# Substitutions in a minibinder designed against a nucleoside triphosphate pyrophosphatase

The target was a nucleoside triphosphate pyrophosphatase from a Gammaproteobacteria bacterium.

Target sequence: MVQIILASTSPSRRRILEDLRLPFVATPPVFDEIRNKDALPADLALSNGMGKALSISEDLPPHHWVLGSDQVAFNDEGERFHKASSLEDAEHQLTRCAGHWLHFATSLAIVQGGTVLFKHVEQYSVKFRAMTPSAIRDYVLAEQPVGCAGSFKAETAGWRLFSDASGRDIRSLYGLPILALFDFADEQKVRLPYQGIDDRPRR

Starting binder sequence: RRKLKVVAVTAKLKLNEEKDITVKLKDLGETLDVTVKADSDGKLDVTLSGDAADKVFVLAVLNVATGKLIVYVFYKVDINQ

Co-folded model of the target and the binder:
């Protein structure tokens, strides 16, 4: 049985593991994220996910799996989308999304004792509805998505903006590829623990 | 007190070829020699040598369509200078 260490400060990634009843410890990574405009989105997401996990794994016991992840949003023209810095910036980014696909490359790296055991990039895509400036403004005022990747909150009202979606794992859109984690655990014949069963004191 | 740092080096690599890259890790005062071989499917084989070889982790990624190779070298340094 392995213990999960999440190399992340993301509340969204923590919630994904909590909702799945996976016991874990969250540890902030000690790694400055790579900002390379020449890298493909999938490669950048993978490089940063690996860096996060590697930054804390070398000093851990060998029975831990350290999970690292990063996410890069981009459109069909290769333009990247970032966390909105203001409500005005969110409106501008959503205007660019209206009627178009937005793609998310989300990485999962699993590291044990400084060794990378697994690396994967999951793609999830959403297509935005045709939206008027007033509809965009109404959404932005209601949700105030400052600091949100792609200028929307997919966990809440952001789905009101989509007309289509494509991808096998919706949790990768929220920040963490989970089916890939379970596929890897199965391949390694490793049982992942349940919170409330495997972490309870015995009488 | 160790921080993980990364250096990226860009090069060209075609399928069924190999490329030798020397990476200077100025923070360590050491060099790393990286050999990257691409097979016909674009799978990469990475070989490390030099004094820094046991102090790094290397990720090589190849865009097969353009032949652009990026080699990321991860290494730890002491934060206190």
């Amino acid at each position: 049985m392995v213990q999960i260490i999440l190399a992340s400060t993301s509340p969204s990634r923590r919630r994904i593991l909590e909702d799945l009843r996976l016991p874990f410890v969250a540890t902030p990574p000690v790694f400055d994220e790579i900002r390379n405009k020449d890298a493909l989105p999938a490669d950048l997401a993978l490089s940063n996910g690996m860096g996060k996990a590697l930054s804390i794994s070398e000093d851990l016991p060998p029975h831990h799996w350290v999970l690292g992840s990063d996410q890069v949003a981009f459109n069909d023209e290769g333009e990247r989308f970032h966390k909105a810095s203001s409500l005005e910036d969110a409106e501008h980014q959503l205007t660019r999304c209206a009627g178009h696909w937005l793609h998310f490359a989300t990485s999962l790296a699993i590291v044990q004792g400084g060794t990378v055991l697994f690396k994967h990039v999951e793609q999830y895509s959403v297509k935005f509805r045709a939206m008027t400036p007033s509809a965009i403004r109404d959404y932005v005022l209601a949700e105030q998505p400052v600091g949100c990747a792609g200028s929307f909150k997919a966990e809440t009202a952001g789905w009101r903006l989509f007309s289509d979606a494509s991808g096998r794992d919706i949790r990768s859109l929220y920040g963490l590829p989970i089916l890939a984690l379970f596929d890897f655990a199965d391949e390694q014949k490793v049982r992942l623990p349940y919170q409330g069963i495997d972490d309870r004191p015995r009488r | 007190r160790r921080k993980l740092k990364v250096v990226a080096v860009t090069a060209k690599l075609k399928l069924n070829e190999e490329k030798d890259i020397t990476v200077k890790l100025k923070d360590l005062g050491e060099t790393l020699d990286v050999t990257v071989k691409a097979d016909s499917d674009g799978k990469l084989d990475v070989t490390l040598s030099g004094d820094a070889a046991d102090k790094v982790f290397v990720l090589a990624v190849l865009n097969v369509a353009t032949g652009k190779l990026i080699v990321y070298v991860f290494y730890k340094v002491d934060i206190n200078q």

All structures and effects of sequence changes described here were predicted by computation rather than measured.

## Step 1: K3E

With K3E, computed binding went down. K3, on the binder's first strand, had rested against target V30 and formed a salt bridge with target D32. The variant could not be placed on the target with confidence. Reversing the charge probably turned the attraction to D32 into a repulsion.

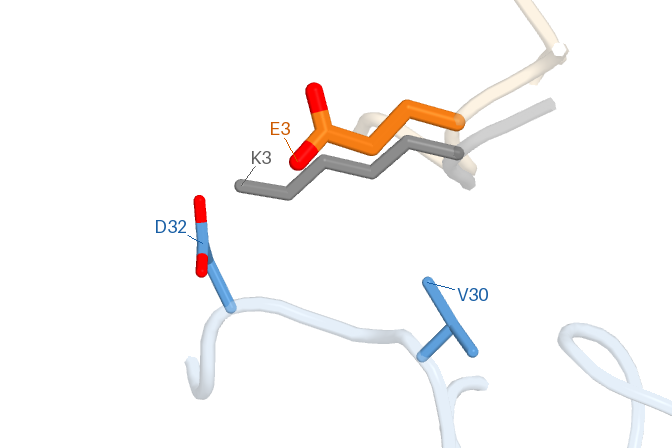
K3E near target V30 and D32, with the old side chain in gray, the new one in orange and target residues in blue. The close-ups each come from a single predicted structure, whose polar contacts are dashed; the description keeps to bonds found in a majority of the models.

## Step 2: N63I

N63I lowered computed binding. The asparagine, on the fifth strand, had lain against target L40. Isoleucine might seem a natural partner for leucine, but no reliable binding mode emerged, and the old contact alone did not explain why.

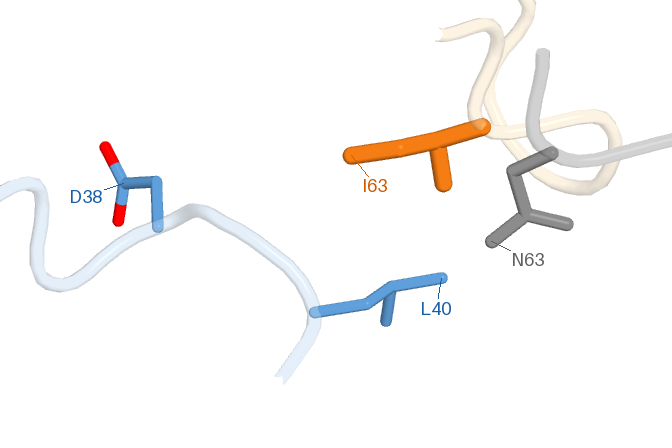
N63I with target D38 and L40.

## Step 3: F74H

Computed binding fell with F74H. On the sixth strand, F74 had met target F31 and G51, a helical glycine whose lack of a side chain leaves room for a ring. With histidine, the binder's placement became uncertain. The smaller, more polar ring was probably a poorer cover for this largely nonpolar patch.

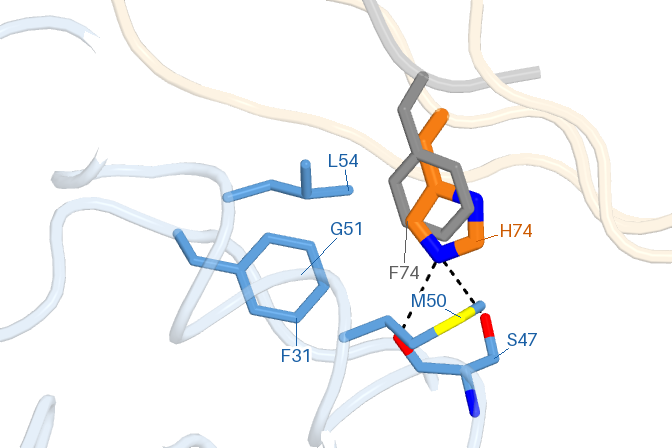
F74H with target F31, S47, M50, G51 and L54.

## Step 4: L4E

L4E also sent computed binding down. L4, on the first strand, had made a backbone-to-backbone hydrogen bond with target V30 while its side chain nestled among target F31, G51, L54 and S55. No dependable complex was predicted for the glutamate, plausibly because a charge is costly to bury in such surroundings.

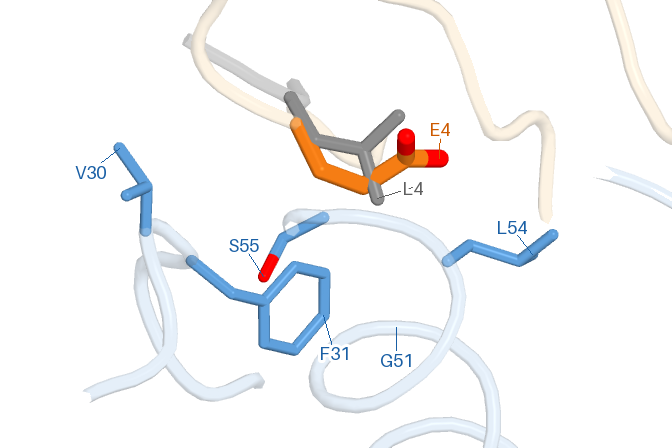
L4E with target V30, F31, G51, L54 and S55.

## Step 5: L4F

Computed binding declined with L4F. Phenylalanine kept the position hydrophobic, yet this variant had no trustworthy docking arrangement either. A rigid ring may have been too bulky to sit between target F31 and the helix carrying L54 while the binder's backbone stayed paired with target V30.

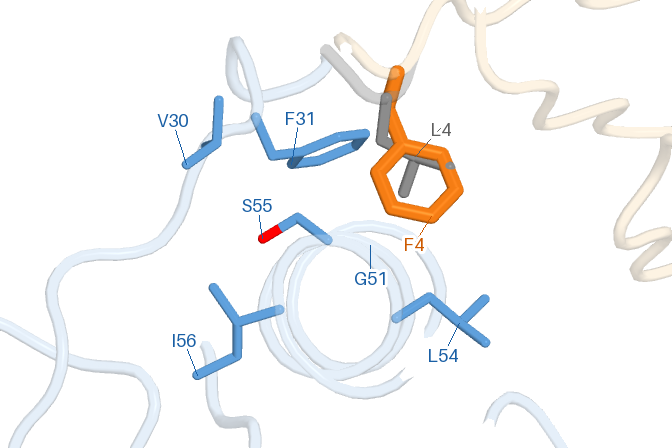
L4F, laid onto the earlier design's pose, with target V30, F31, G51, L54, S55 and I56.

## Step 6: I70K

I70K reduced computed binding. The isoleucine, on the sixth strand, had leaned on A39 in a target loop, and with lysine the model settled on no convincing pose. A compact hydrophobic group probably suited the alanine's methyl better than a long, charged chain. The starting design was still the baseline.

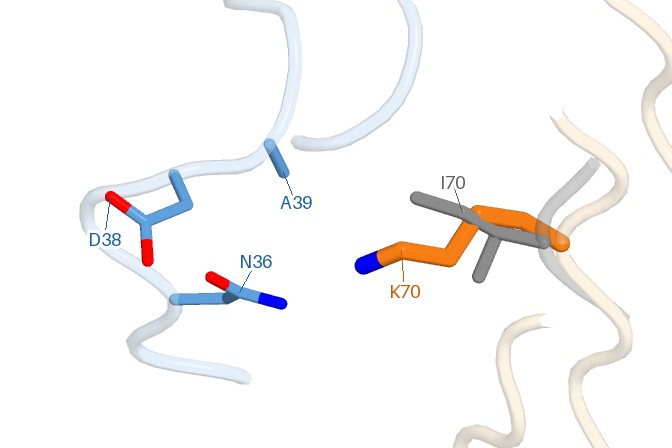
I70K with target N36, D38 and A39.

## Step 7: L4T

With L4T, computed binding went up. Threonine kept the backbone hydrogen bond to target V30 and the contacts with F31 and S55, but gave up leucine's contacts with G51 and L54. Elsewhere, binder L59 reached target L46, and binder F74 reached target L54. Binder K76 traded its salt bridge with target E58 for a hydrogen bond to the L54 backbone.

The shorter side chain may have let neighboring residues settle differently against the helix. This design became the baseline.

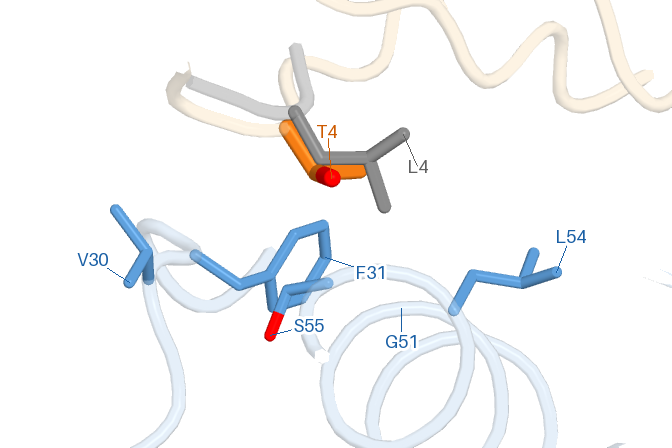
L4T with target V30, F31, G51, L54 and S55.

## Step 8: F57Y

F57Y left computed binding about level. At this fifth-strand position, tyrosine touched the same target residues as phenylalanine: M50, L54 and V116. Binder R2 gained a salt bridge with target E58, and binder K76 also came against E58, without evident benefit. The ring seemed to do the work, with the hydroxyl merely tolerated, and F57 was retained.

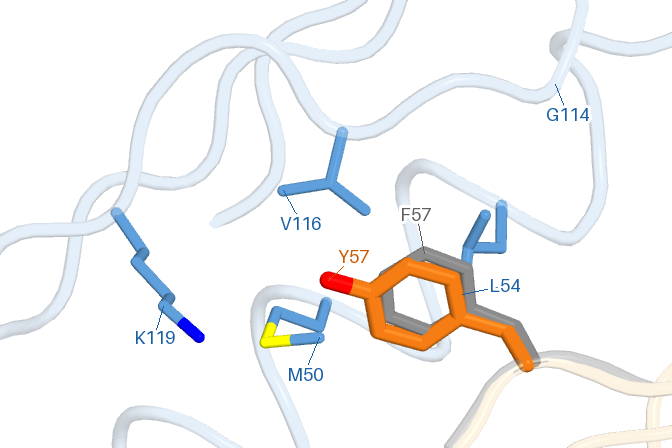
F57Y with target M50, L54, G114, V116 and K119.

## Step 9: F74Y

Computed binding rose sharply with F74Y. In the baseline, the phenylalanine had contacted target F31, S47, G51 and L54. Tyrosine kept F31, G51 and L54, added M50, and formed a hydrogen bond to the backbone of S47.

Unlike histidine, it preserved the six-carbon ring and carried its polar group at the tip, which probably let it cover the patch and anchor to the helix at once. The baseline now carried L4T+F74Y.

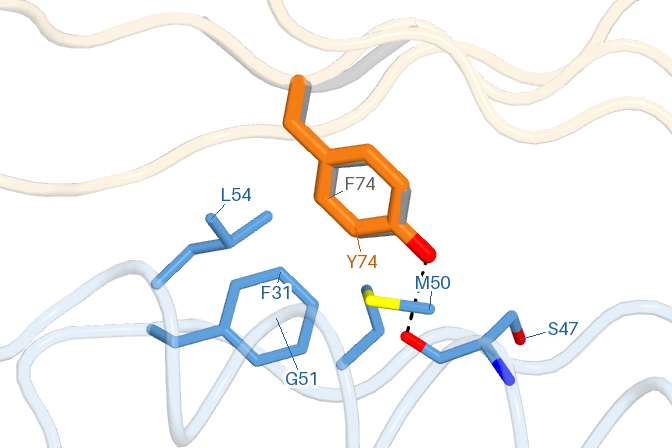
F74Y with target F31, S47, M50, G51 and L54.

## Step 10: N63R

N63R brought computed binding down steeply. Arginine still lay against target L40, as asparagine had. Binder K68 gained a hydrogen bond to the backbone of target D38 and binder K76 touched target E58, but binder V61 lost its contact with target D43. The long side chain may have displaced this end of the sheet, although those changes hardly accounted for so large a drop.

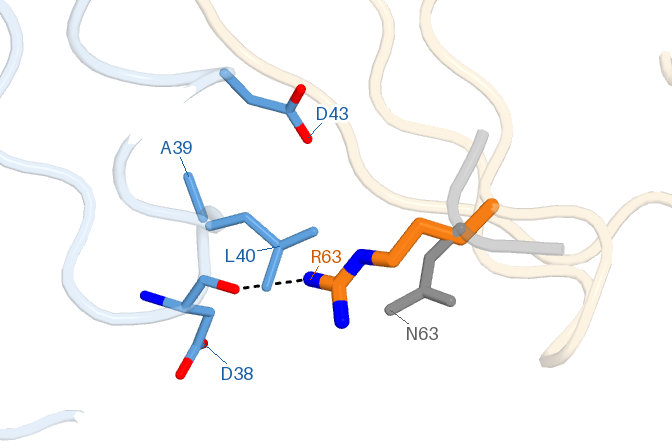
N63R with target D38, A39, L40 and D43.

## Step 11: V61R

Computed binding went down with V61R. The valine, on the fifth strand, had touched only target D43. Arginine kept that contact, added a salt bridge to D43 and reached target L46. The ion pair perhaps failed to repay the cost of stripping water from two charges and restraining a flexible chain.

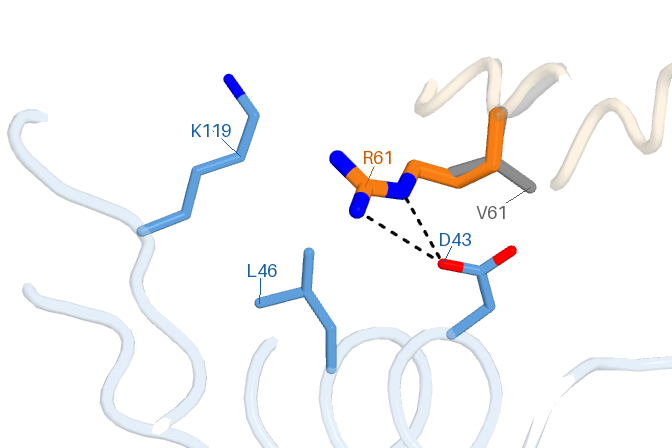
V61R with target D43, L46 and K119.

## Step 12: T4S

T4S caused a large fall in computed binding. Threonine had paired with the target's V30 backbone and touched F31 and S55, whereas the serine variant had no well-defined position on the target. Serine lacks only a methyl group, which suggested that some nonpolar bulk was needed here. Its weaker preference for strands may also have contributed.

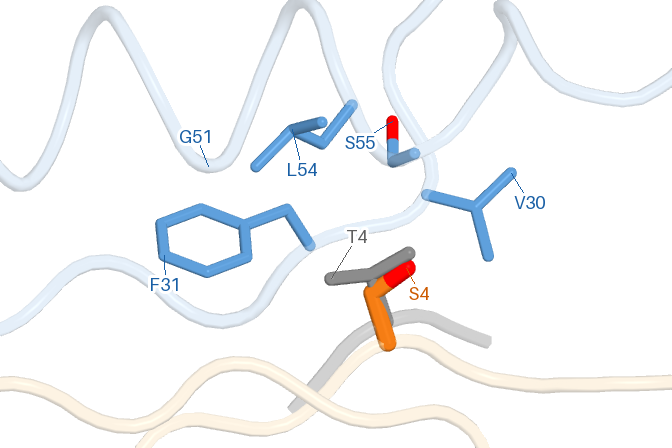
T4S with target V30, F31, G51, L54 and S55.

## Step 13: K68R

K68R decreased computed binding. The lysine, on the sixth strand, had only grazed target D38, while arginine made a hydrogen bond to that residue's backbone. The contacts did not explain the decline, and the extra bond was not enough to displace the baseline.

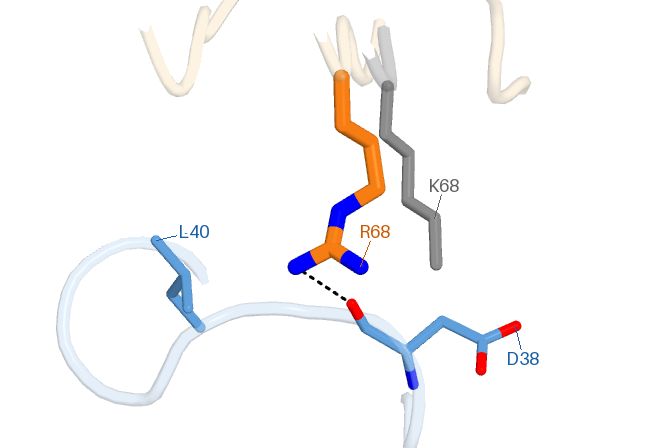
K68R with target D38 and L40.

## Step 14: T4Y

With T4Y, computed binding dropped heavily. Tyrosine touched target L54 and S55 but lost both the F31 contact and the backbone hydrogen bond to V30. Binder Y74 lost target M50, and binder K76 switched from the target's L54 backbone to a salt bridge with E58. As suspected for phenylalanine, the ring seemed too large, apparently pushing the first strand away from its partner.

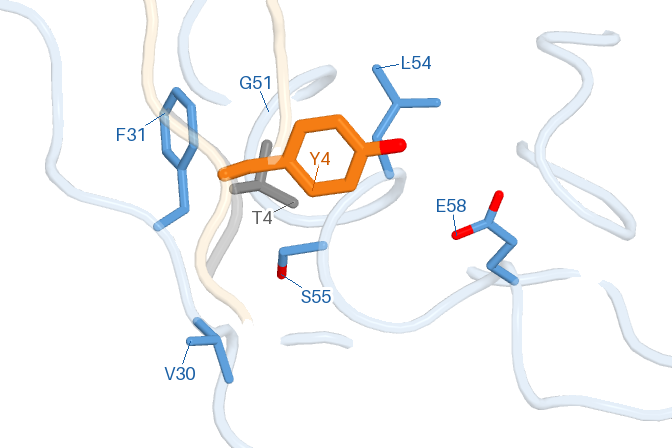
T4Y with target V30, F31, G51, L54, S55 and E58.

## Step 15: I70H

Computed binding went far down with I70H. In the baseline, isoleucine had rested on target D38 and A39, while histidine only brushed D38. Together with the lysine result, this suggested that the loop was better served by a branched aliphatic side chain than by a polar one.

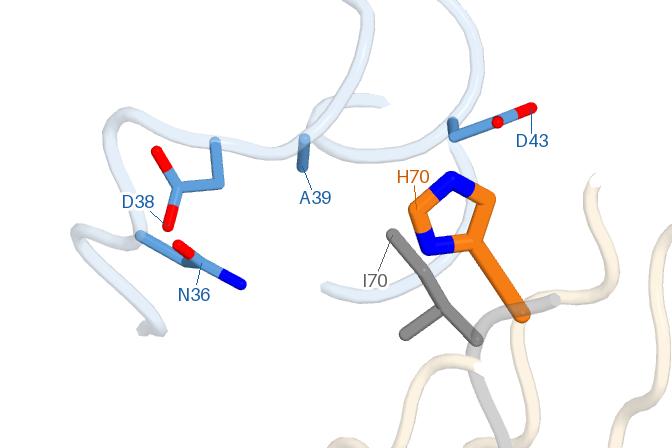
I70H with target N36, D38, A39 and D43.

## Step 16: T4L

T4L made essentially no difference to computed binding. The restored leucine kept the backbone bond to target V30 and the contacts with F31 and S55, and it regained G51 and L54. Binder K76 exchanged its hydrogen bond to the target's L54 backbone for the E58 salt bridge.

Threonine's earlier advantage was therefore no longer apparent with Y74 present, perhaps because the tyrosine now secured this region. T4 stayed in the baseline.

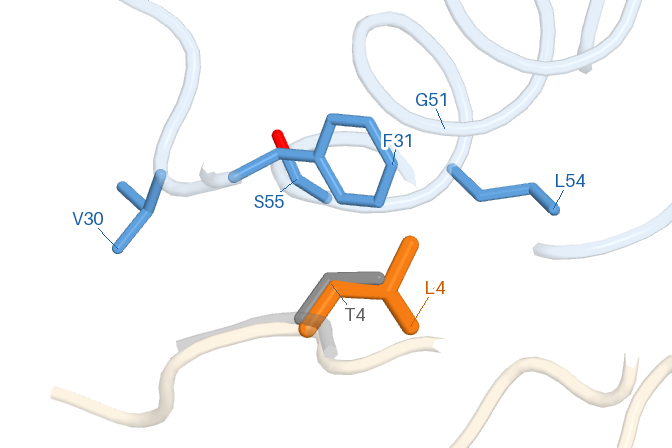
T4L with target V30, F31, G51, L54 and S55.

## Step 17: K76E

K76E weakened computed binding. From the sixth strand, lysine had donated a hydrogen bond to the backbone of target L54, whereas glutamate made only glancing contact with target L54 and S57. A carboxylate cannot donate that bond, and it was probably also unwelcome near target E58.

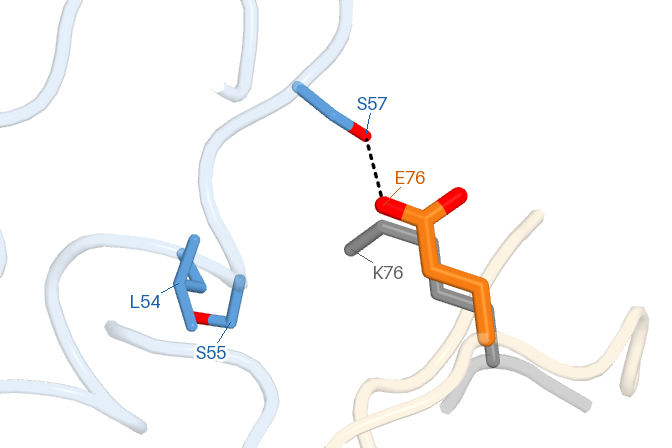
K76E with target L54, S55 and S57.

## Step 18: V61F

With V61F, computed binding climbed substantially. Phenylalanine kept valine's contact with target D43 and extended to L46. Binder Y72 gained a hydrogen bond to target N36, while binder L59 lost its contacts with target L46 and S47.

Arginine had also reached L46, so reach alone was not the explanation. A rigid, uncharged ring probably covered this stretch of helix at less cost, and the new Y72 bond may have helped. The substitution was kept.

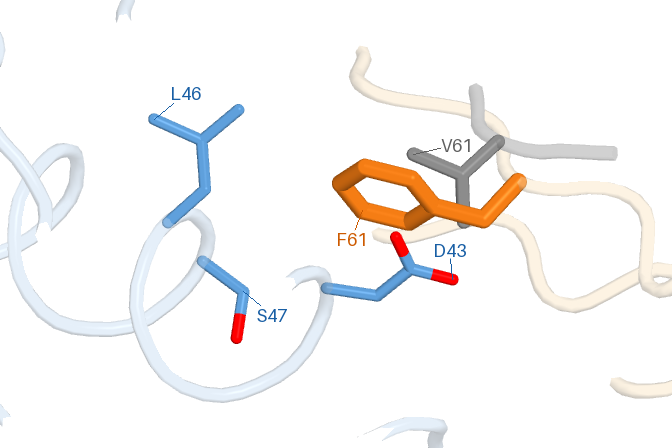
V61F with target D43, L46 and S47.

## The final design

The best design overall carried L4T+V61F+F74Y. Its computed binding was far above that of the starting design, and its interface was predicted with confidence.

Final binder sequence: RRKTKVVAVTAKLKLNEEKDITVKLKDLGETLDVTVKADSDGKLDVTLSGDAADKVFVLAFLNVATGKLIVYVYYKVDINQ

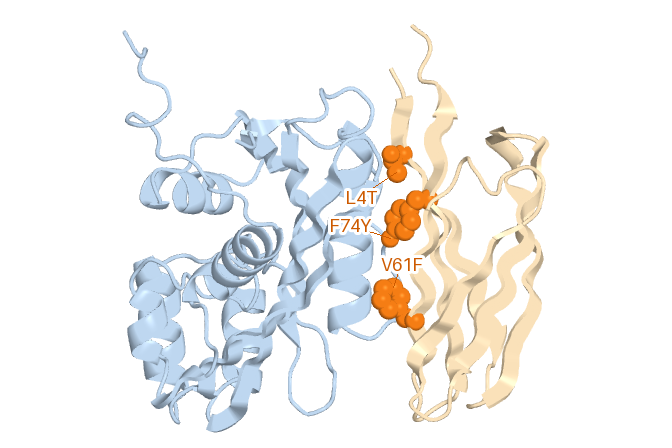
The final complex, with the target in pale blue, the binder in pale orange and side chains that differ from the start as orange spheres.

## What this target wants from a binder

The predictions favored a sheet laid over the target helix that carries D43 through S55, with aromatic side chains along it. Tyrosine was preferred at binder position 74, covering target F31, M50, G51 and L54 while bonding to the S47 backbone. Phenylalanine was preferred at 61, against target D43 and L46, and either ring served at 57, over target M50, L54 and V116. Binder V6, L59 and Y72 filled out the interface but were never varied.

At binder position 4, the models favored a medium-sized, uncharged residue with some nonpolar surface, compatible with backbone pairing to target V30. Threonine and leucine did about equally well once Y74 was present, while serine, glutamate and aromatic rings fared poorly. Around the edges, they favored lysine at 3, facing target D32, and at 76, facing the target's L54 backbone and E58. Isoleucine at 70 suited target A39, and asparagine at 63 outperformed both alternatives beside target L40.

The predictions argued against acidic residues at binder positions 3 and 76, histidine at 70 or 74, lysine at 70, and arginine at 61, 63 or 68. An added salt bridge or hydrogen bond did not by itself raise computed binding, and the largest predicted gains came from aromatic side chains fitted against the helix.